# Reading an antibody interface, edit by edit

The target was a bacterial thioredoxin-like fold domain-containing protein.

Target sequence: MKDVILFKLTYCPHCKLALRLQEELFQAHPEWRDIPLQMIDEAEEPELANSYDYYYVPTYYVGGEKVHEGHAEREDIERVFCLAAEEPAAASVNGGQH

Starting antibody Fv, with VH and VL each numbered sequentially: VH: QVQLQESGAGLVKPSETLSLTCGVAGGSRRVTLYSWIRQPPGKGLEWIGEIFDLEYSKYNPSLKSRVTISVDTSKSQFSLKLSSVTAADTAVYYCARALIRANAEPSLAYWGQGTLVTVSS VL: DIQMTQSPSILSASVGDRVTITCRASQSTDDDVAWYQQKPGKAPTLVIYDSSKLQSGVPSRFSGTESGTEFTLTISSLQPDDFATYYCQQHDDDSSTFGQGTKLEIK

Modelled complex:
Amino acid sequence: MKDVILFKLTYCPHCKLALRLQEELFQAHPEWRDIPLQMIDEAEEPELANSYDYYYVPTYYVGGEKVHEGHAEREDIERVFCLAAEEPAAASVNGGQH
Amino acid sequence: QVQLQESGAGLVKPSETLSLTCGVAGGSRRVTLYSWIRQPPGKGLEWIGEIFDLEYSKYNPSLKSRVTISVDTSKSQFSLKLSSVTAADTAVYYCARALIRANAEPSLAYWGQGTLVTVSS
Amino acid sequence: DIQMTQSPSILSASVGDRVTITCRASQSTDDDVAWYQQKPGKAPTLVIYDSSKLQSGVPSRFSGTESGTEFTLTISSLQPDDFATYYCQQHDDDSSTFGQGTKLEIK
């Protein structure tokens, strides 16, 4: 499994939709709840957000690579978690998924 | 430093479409919320609507059927169209940019200087 | 829709006075309010956000409170620069509403 990072804003309607779709996908794929996911509100952590190269929210990184930026439909979010689930995360998660 | 400037025709005939553009200088590091507000002469502020990006906007319910807000990120501009105007739409029109904070509703920290639009024959 | 009713419509006061402006929502809401100051011929400026938090650069004599459906803006010791019109703004899930304004005049 690979690590997923989500940059978001609480007010952003695209982020509200993404979080709802993400929860629906986790209900359909309970095993995806084990994928390491860090959700970062860019207004809470502006210095951390500034260290990444993105403009729109939501933005998903998988294994340190940007996979999706901006408005996300169900298919976009499904692709994010499929990528994270199909490849091993950095060494820290292999112990949990065999 | 963020600077906003309204532009467009200052005189519009009844039943026509009011059209304004807000130029944005001093760019945003990331996407933010833009709003239109109006003020009839001698009266209070009225929120017209807002847009976050190309697809998500909210409108004042009393204006919703006549208003469109759009953004052109390639030109650092956003716009207002208000159709079927009457004398009641005569006002100073402001564009504004929100300052978005964690766990707070957006608040309008940056305003243009305003432009008067008169609806008259 | 939520309506915001400001009181008073006009407030006469002297330099050094403590003044309070009230904004009341027509129904309960989870959303906080913002307060704006507007001088004649100028755009509004943000004074208070999140009902009680001071915008950067605004003097500490300004404060805001919230209790149920009632929101207040208080100026603890009025200065000449504070004579202006004040507006509250609420923001709900679908729309936003300004109060009708309070004109703060020199006595």

Every structure and outcome I describe came from a model's prediction, and none from an experiment.

## The edges of CDR-H3 and CDR-H1

Round one changed VH Asn103 to Asp, in CDR-H3, where the asparagine only grazed the target's Thr10. So here's the deal with this variant: it was predicted to bind about the same, and the starting design remained the running best. The aspartate found no steady partner, which may be why the added charge mattered so little.

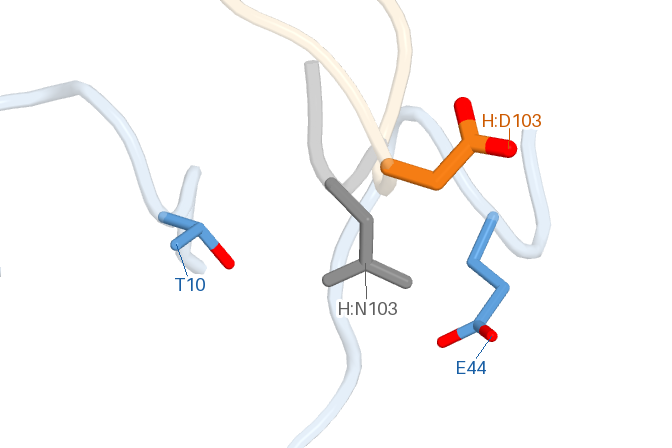
VH Asn103 to Asp near the target's Thr10 and Glu44, with the old side chain in gray, the new one in orange and target residues in blue. Only one of the repeated predictions is pictured each time, with dashes for its possible hydrogen bonds; only those that persist from model to model count as bonds in the text.

Round two moved to CDR-H1 with VH Ser28 to Asp. The serine lightly brushed the target's Tyr55. Here's my read on the prediction: probably a large loss in affinity. The model could not place the variant reliably, so I had no new contacts to interpret. A charged group may be unwelcome beside that aromatic ring, but that is a guess.

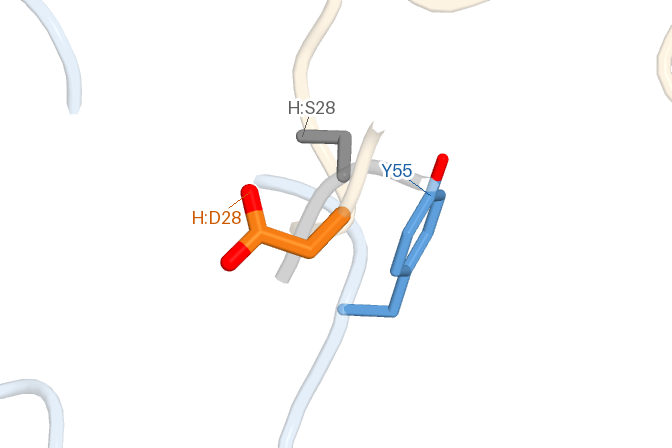
VH Ser28 to Asp, laid onto the earlier design's pose, beside the target's Tyr55.

Next door, round three changed VH Arg29 to Asn. The arginine lay against the target's Asn50 and hydrogen-bonded to it. There was reason to expect that this edit made binding much weaker. No trustworthy pose emerged. Asparagine can form hydrogen bonds too, so perhaps the position needed arginine's reach or its charge.

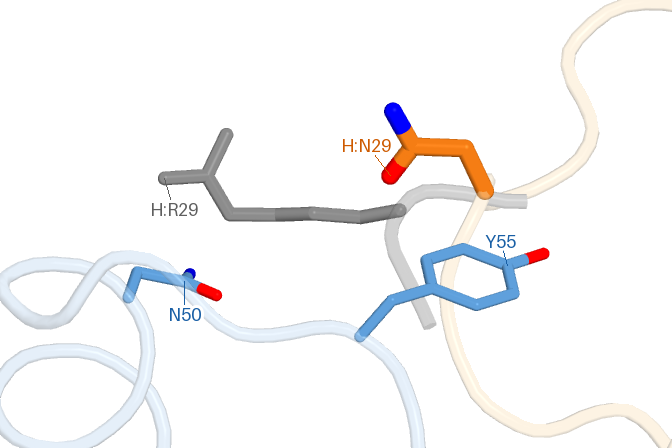
VH Arg29 to Asn, with the target's Asn50 and Tyr55.

## The patch from the target's Leu9 to His14

Round four combined VH Phe52 to Tyr and Tyr56 to Trp, in CDR-H2, with VH Ile100 to Phe, in CDR-H3. On the target, Leu9, Cys12 and Val57 had met VH Phe52, Pro13 and His14 had met VH Tyr56, and Leu9 had also met VH Ile100. So here's the deal: this variant was predicted to bind better, and it became the running best.

VH Tyr52 now sat against the target's Cys12 and His14, VH Trp56 kept both of the tyrosine's partners, and VH Phe100 reached the target's Leu9, Tyr11 and Cys12. Elsewhere, VH Arg29 picked up the target's Tyr55, and VH Glu105 replaced VH Pro106 against its Tyr11. Larger rings plausibly covered this fairly nonpolar patch more fully, though this round alone could not assign the credit.

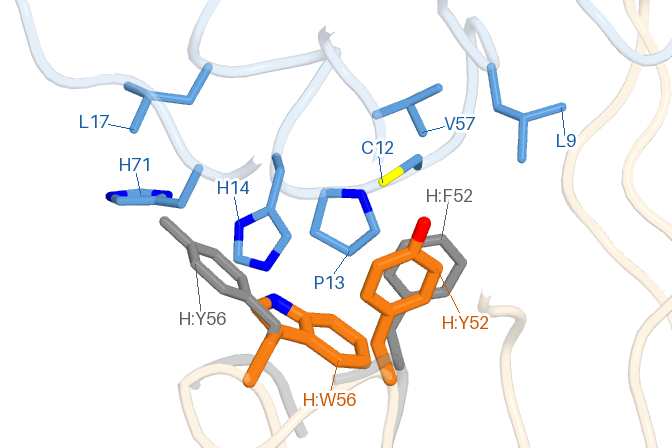
VH Phe52 to Tyr and Tyr56 to Trp, among target residues including Leu9, Cys12, Pro13, His14 and Val57.

## The charged residues of CDR-H1 and CDR-H3

Round five changed VH Arg30 to Tyr. This arginine formed a salt bridge with the target's Glu42, hydrogen-bonded to its Asn50, and lay along its Ala49, Tyr54 and Tyr55. My read on the modelling: probably a large loss in affinity. The variant had no dependable pose. Arginine offers a long, partly nonpolar stem with a positive tip, and I suspect that a neutral ring could not do both jobs.

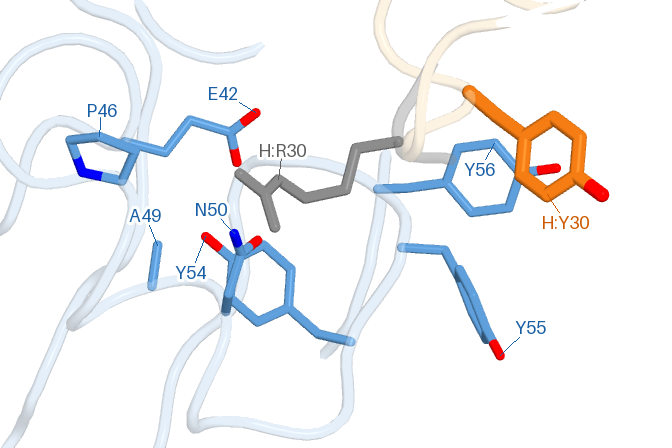
VH Arg30 to Tyr, with target residues including Glu42, Ala49, Asn50, Tyr54 and Tyr55.

Round six made three VH edits: Arg29 to Ser, Arg30 to Trp and Ala104 to Asp. In the running best, VH Arg29 formed a salt bridge with the target's Asp53 and leaned on its Tyr55. VH Arg30 held the network I just described, and VH Ala104 skimmed the target's Tyr11. There was reason to expect far weaker binding from this combination.

Again the model settled on no clear arrangement. Removing two arginines that paired with acidic target residues was a likely cost, but the three edits could not be separated.

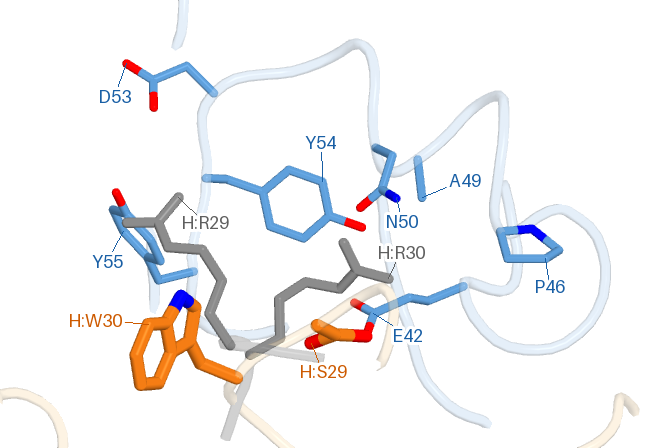
VH Arg30 to Trp and Arg29 to Ser, with target residues including Glu42, Asn50, Asp53 and Tyr55.

Round seven changed VH Glu105 to Arg. The glutamate rested on the target's Tyr11 and made a salt bridge with its Lys16. Here's the deal with the arginine variant: it was computed to bind much worse. Its placement was too uncertain to read, but a positive charge facing a lysine would be expected to repel it.

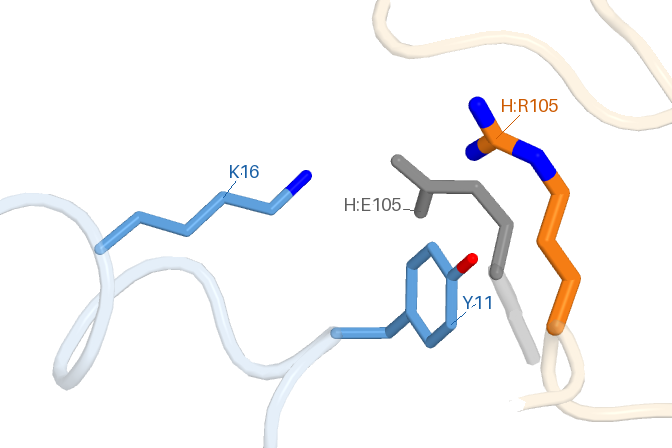
VH Glu105 to Arg, with the target's Tyr11 and Lys16.

## CDR-H2 beside the target's Cys12

Round eight changed VH Tyr52 to Phe, restoring the starting residue. The tyrosine had touched the target's Cys12 and His14. Here's my read: probably a gain in predicted affinity, and this variant became the running best.

The phenylalanine kept both contacts and also reached the target's Leu9 and Val57, while VH Arg29 shifted from the target's Tyr55 to its Asn50. A ring without a hydroxyl probably suited those nonpolar neighbours better. The comparison also pointed to VH Trp56, VH Phe100 or both as the source of the gain in round four.

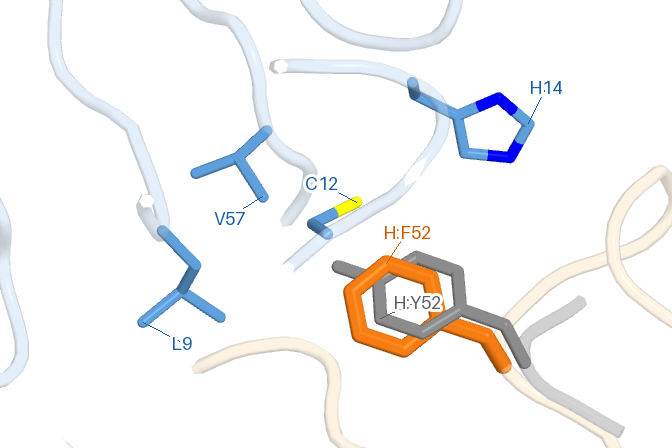
VH Tyr52 to Phe, with the target's Leu9, Cys12, His14 and Val57.

## CDR-H3 beside the target's Tyr11 and Lys16

Round nine tried VH Asn103 to Asp on this newer background, where the asparagine just brushed the target's Tyr11. There was reason to expect stronger binding this time, and the edit joined the running best.

The aspartate made the same faint contact, and VH Arg29 lost a hydrogen bond to the backbone of the target's Asn50, so the contacts did not explain the gain. Remember that this edit was neutral in round one. The value of a substitution can depend on the rest of the design.

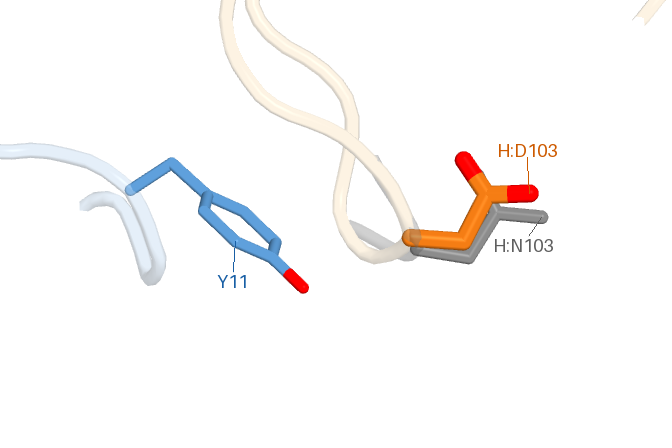
VH Asn103 to Asp beside the target's Tyr11.

Round ten changed VH Glu105 to Asn. The glutamate still lay on the target's Tyr11 and paired with its Lys16. So here's the deal: predicted binding was about the same, and the running best stood. Asparagine kept the ring contact and gave up the salt bridge, which suggested that a small polar residue could manage here without the charge pair.

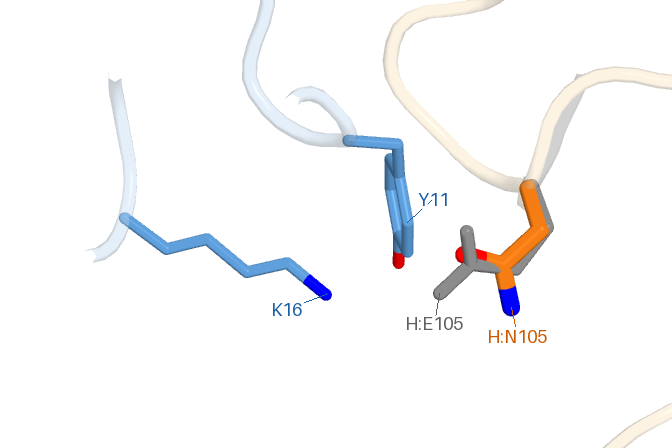
VH Glu105 to Asn, with the target's Tyr11 and Lys16.

Round eleven changed VH Ala104 to Tyr, where the alanine had only a glancing contact with the target's Tyr11. My read on this prediction: probably a steep loss in affinity.

The new ring hardly engaged that residue either. VH Pro106 came against it, and VH Glu105 lost its salt bridge. Since round ten suggested that the bridge was dispensable, I took its loss as a sign that the added bulk had shifted the loop.

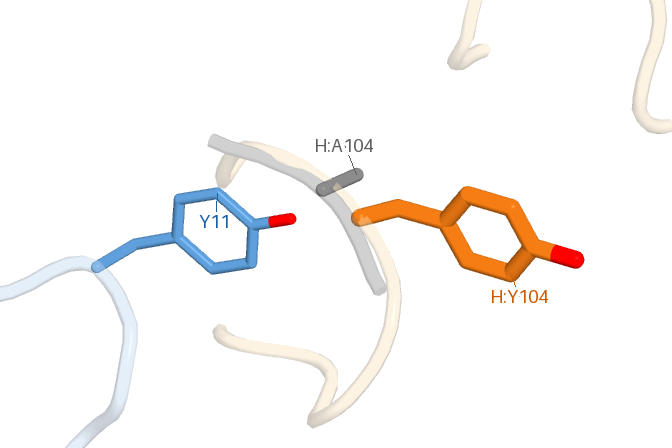
VH Ala104 to Tyr beside the target's Tyr11.

Round twelve changed the same lightly engaged residue, VH Ala104 to Met. There was reason to expect that this made binding much weaker. Methionine also just skimmed the target's Tyr11, and the salt bridge to its Lys16 disappeared again. Over in CDR-H2, VH Glu55 left the target's His71 and VH Trp56 left its Cys12. With both a rigid ring and a flexible chain faring badly, size seemed the likeliest problem.

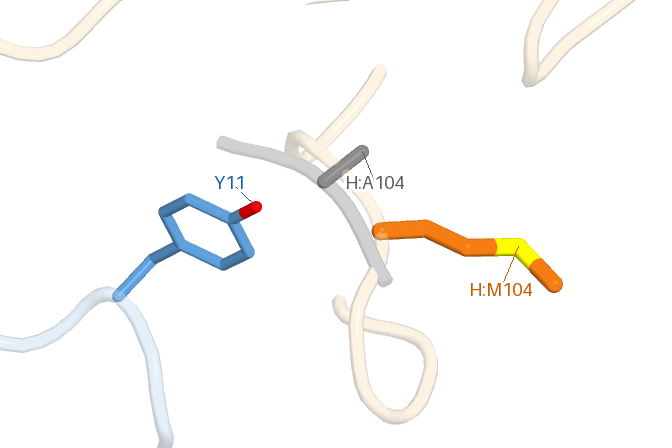
VH Ala104 to Met beside the target's Tyr11.

## Across the three VH loops

Round thirteen combined VH Val31 to Ser, Trp56 to Ser and Glu105 to Pro. The valine nestled against the target's Tyr55 and Tyr56, with a backbone-to-backbone hydrogen bond to the former. The tryptophan covered the target's Cys12 and Pro13, and the glutamate met its Tyr11 and Lys16. Here's the deal with this trio: it was predicted to bind far worse.

VH Ser31 kept the backbone bond and added a hydrogen bond to the backbone of the target's Val57. VH Ser56 bonded to the target's His14, while VH Asp53 lost its own bond there. VH Pro105 kept only the tyrosine contact, and VH Arg30 exchanged some packing for bonds to the target's backbone. My inference was that new hydrogen bonds did not repay the lost nonpolar contact, although the proline may also have strained its loop.

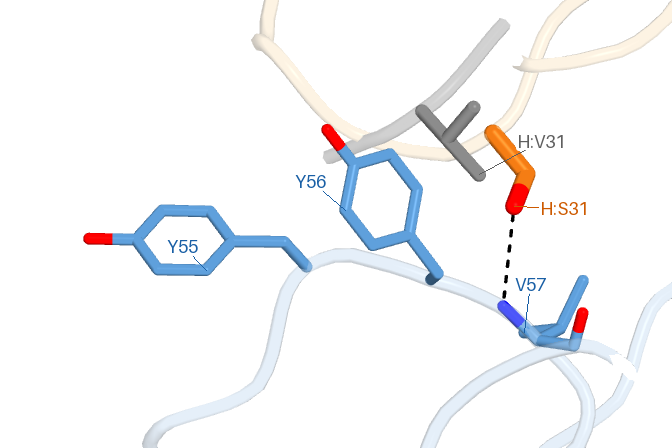
VH Val31 to Ser, with the target's Tyr55, Tyr56 and Val57.

## Side chains and backbone in CDR-H3

Round fourteen revisited VH Glu105 to Arg, again replacing a glutamate that met the target's Tyr11 and Lys16. Here's my read: probably a loss in modelled affinity. This time there was a readable pose, in which the arginine stayed on the tyrosine but brought its positive charge close to the lysine. That supported the repulsion I suspected in round seven.

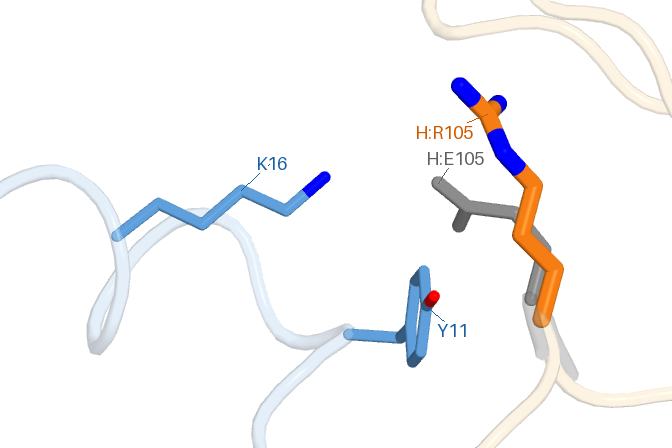
VH Glu105 to Arg, shown with the target's Tyr11 and Lys16.

Round fifteen changed VH Glu105 to Trp, starting from those same contacts. There was reason to expect weaker binding. Tryptophan lay against the target's Tyr11 and made no salt bridge. Asparagine had done likewise at no evident cost, so the ring's bulk or lower polarity was the more plausible cause.

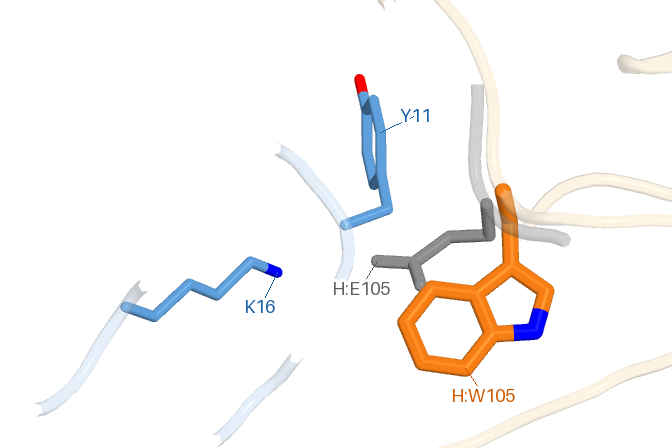
VH Glu105 to Trp, with the target's Tyr11 and Lys16.

Round sixteen changed VH Asp103 to Pro, where the aspartate grazed the target's Tyr11. So here's the deal with the proline variant: it was predicted to bind much worse. Its backbone gained a hydrogen bond to that tyrosine, but VH Glu105 lost its salt bridge, and VH Thr73, in the framework, came away from the target's Tyr55. Proline restricts backbone geometry, so it may have reshaped the loop and altered how the whole domain sat.

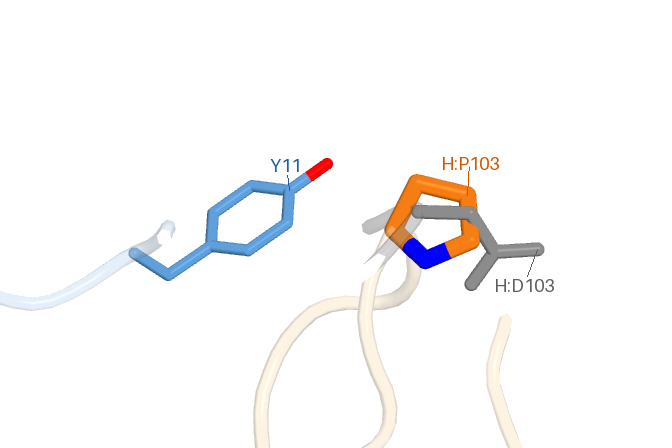
VH Asp103 to Pro beside the target's Tyr11.

## The whole interface

The overall best was the design from round nine, carrying VH Tyr56 to Trp, Ile100 to Phe and Asn103 to Asp, with VL unchanged. It was predicted to bind far better than the start, and its interface was modelled with confidence.

Final sequence: VH: QVQLQESGAGLVKPSETLSLTCGVAGGSRRVTLYSWIRQPPGKGLEWIGEIFDLEWSKYNPSLKSRVTISVDTSKSQFSLKLSSVTAADTAVYYCARALFRADAEPSLAYWGQGTLVTVSS VL: DIQMTQSPSILSASVGDRVTITCRASQSTDDDVAWYQQKPGKAPTLVIYDSSKLQSGVPSRFSGTESGTEFTLTISSLQPDDFATYYCQQHDDDSSTFGQGTKLEIK

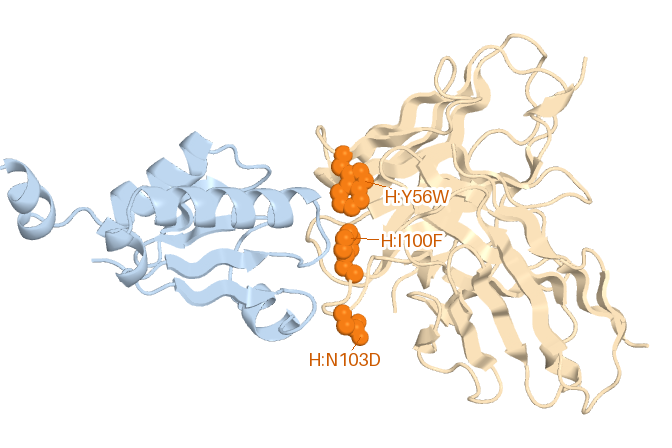
The final complex, with the target in pale blue, the binder in pale orange and the side chains that differ from the start as orange spheres.

So what did this target want? In the predictions, VH carried the interface. They favored aromatic side chains over the target's stretch from Leu9 to His14: phenylalanine in preference to tyrosine at VH 52, along with VH Trp56 and Phe100, whose shares were never separated. In CDR-H1 they favored serine at VH 28 and arginines at VH 29 and 30, the latter paired with the target's Glu42. The best design also kept VH Val31 against the target's Tyr55 and Tyr56, and VH Asp53 bonded to its His14.

In CDR-H3, the predictions favored aspartate at VH 103 once the aromatic edits were present, a small alanine at VH 104, and glutamate or asparagine at VH 105. They disfavored positive charge near the target's Lys16, bulk at VH 104 or 105, proline at VH 103, and a combined edit that swapped nonpolar packing for serines. Even residues that scarcely met the target, such as VH Ser28 and Ala104, were predicted to be costly to replace.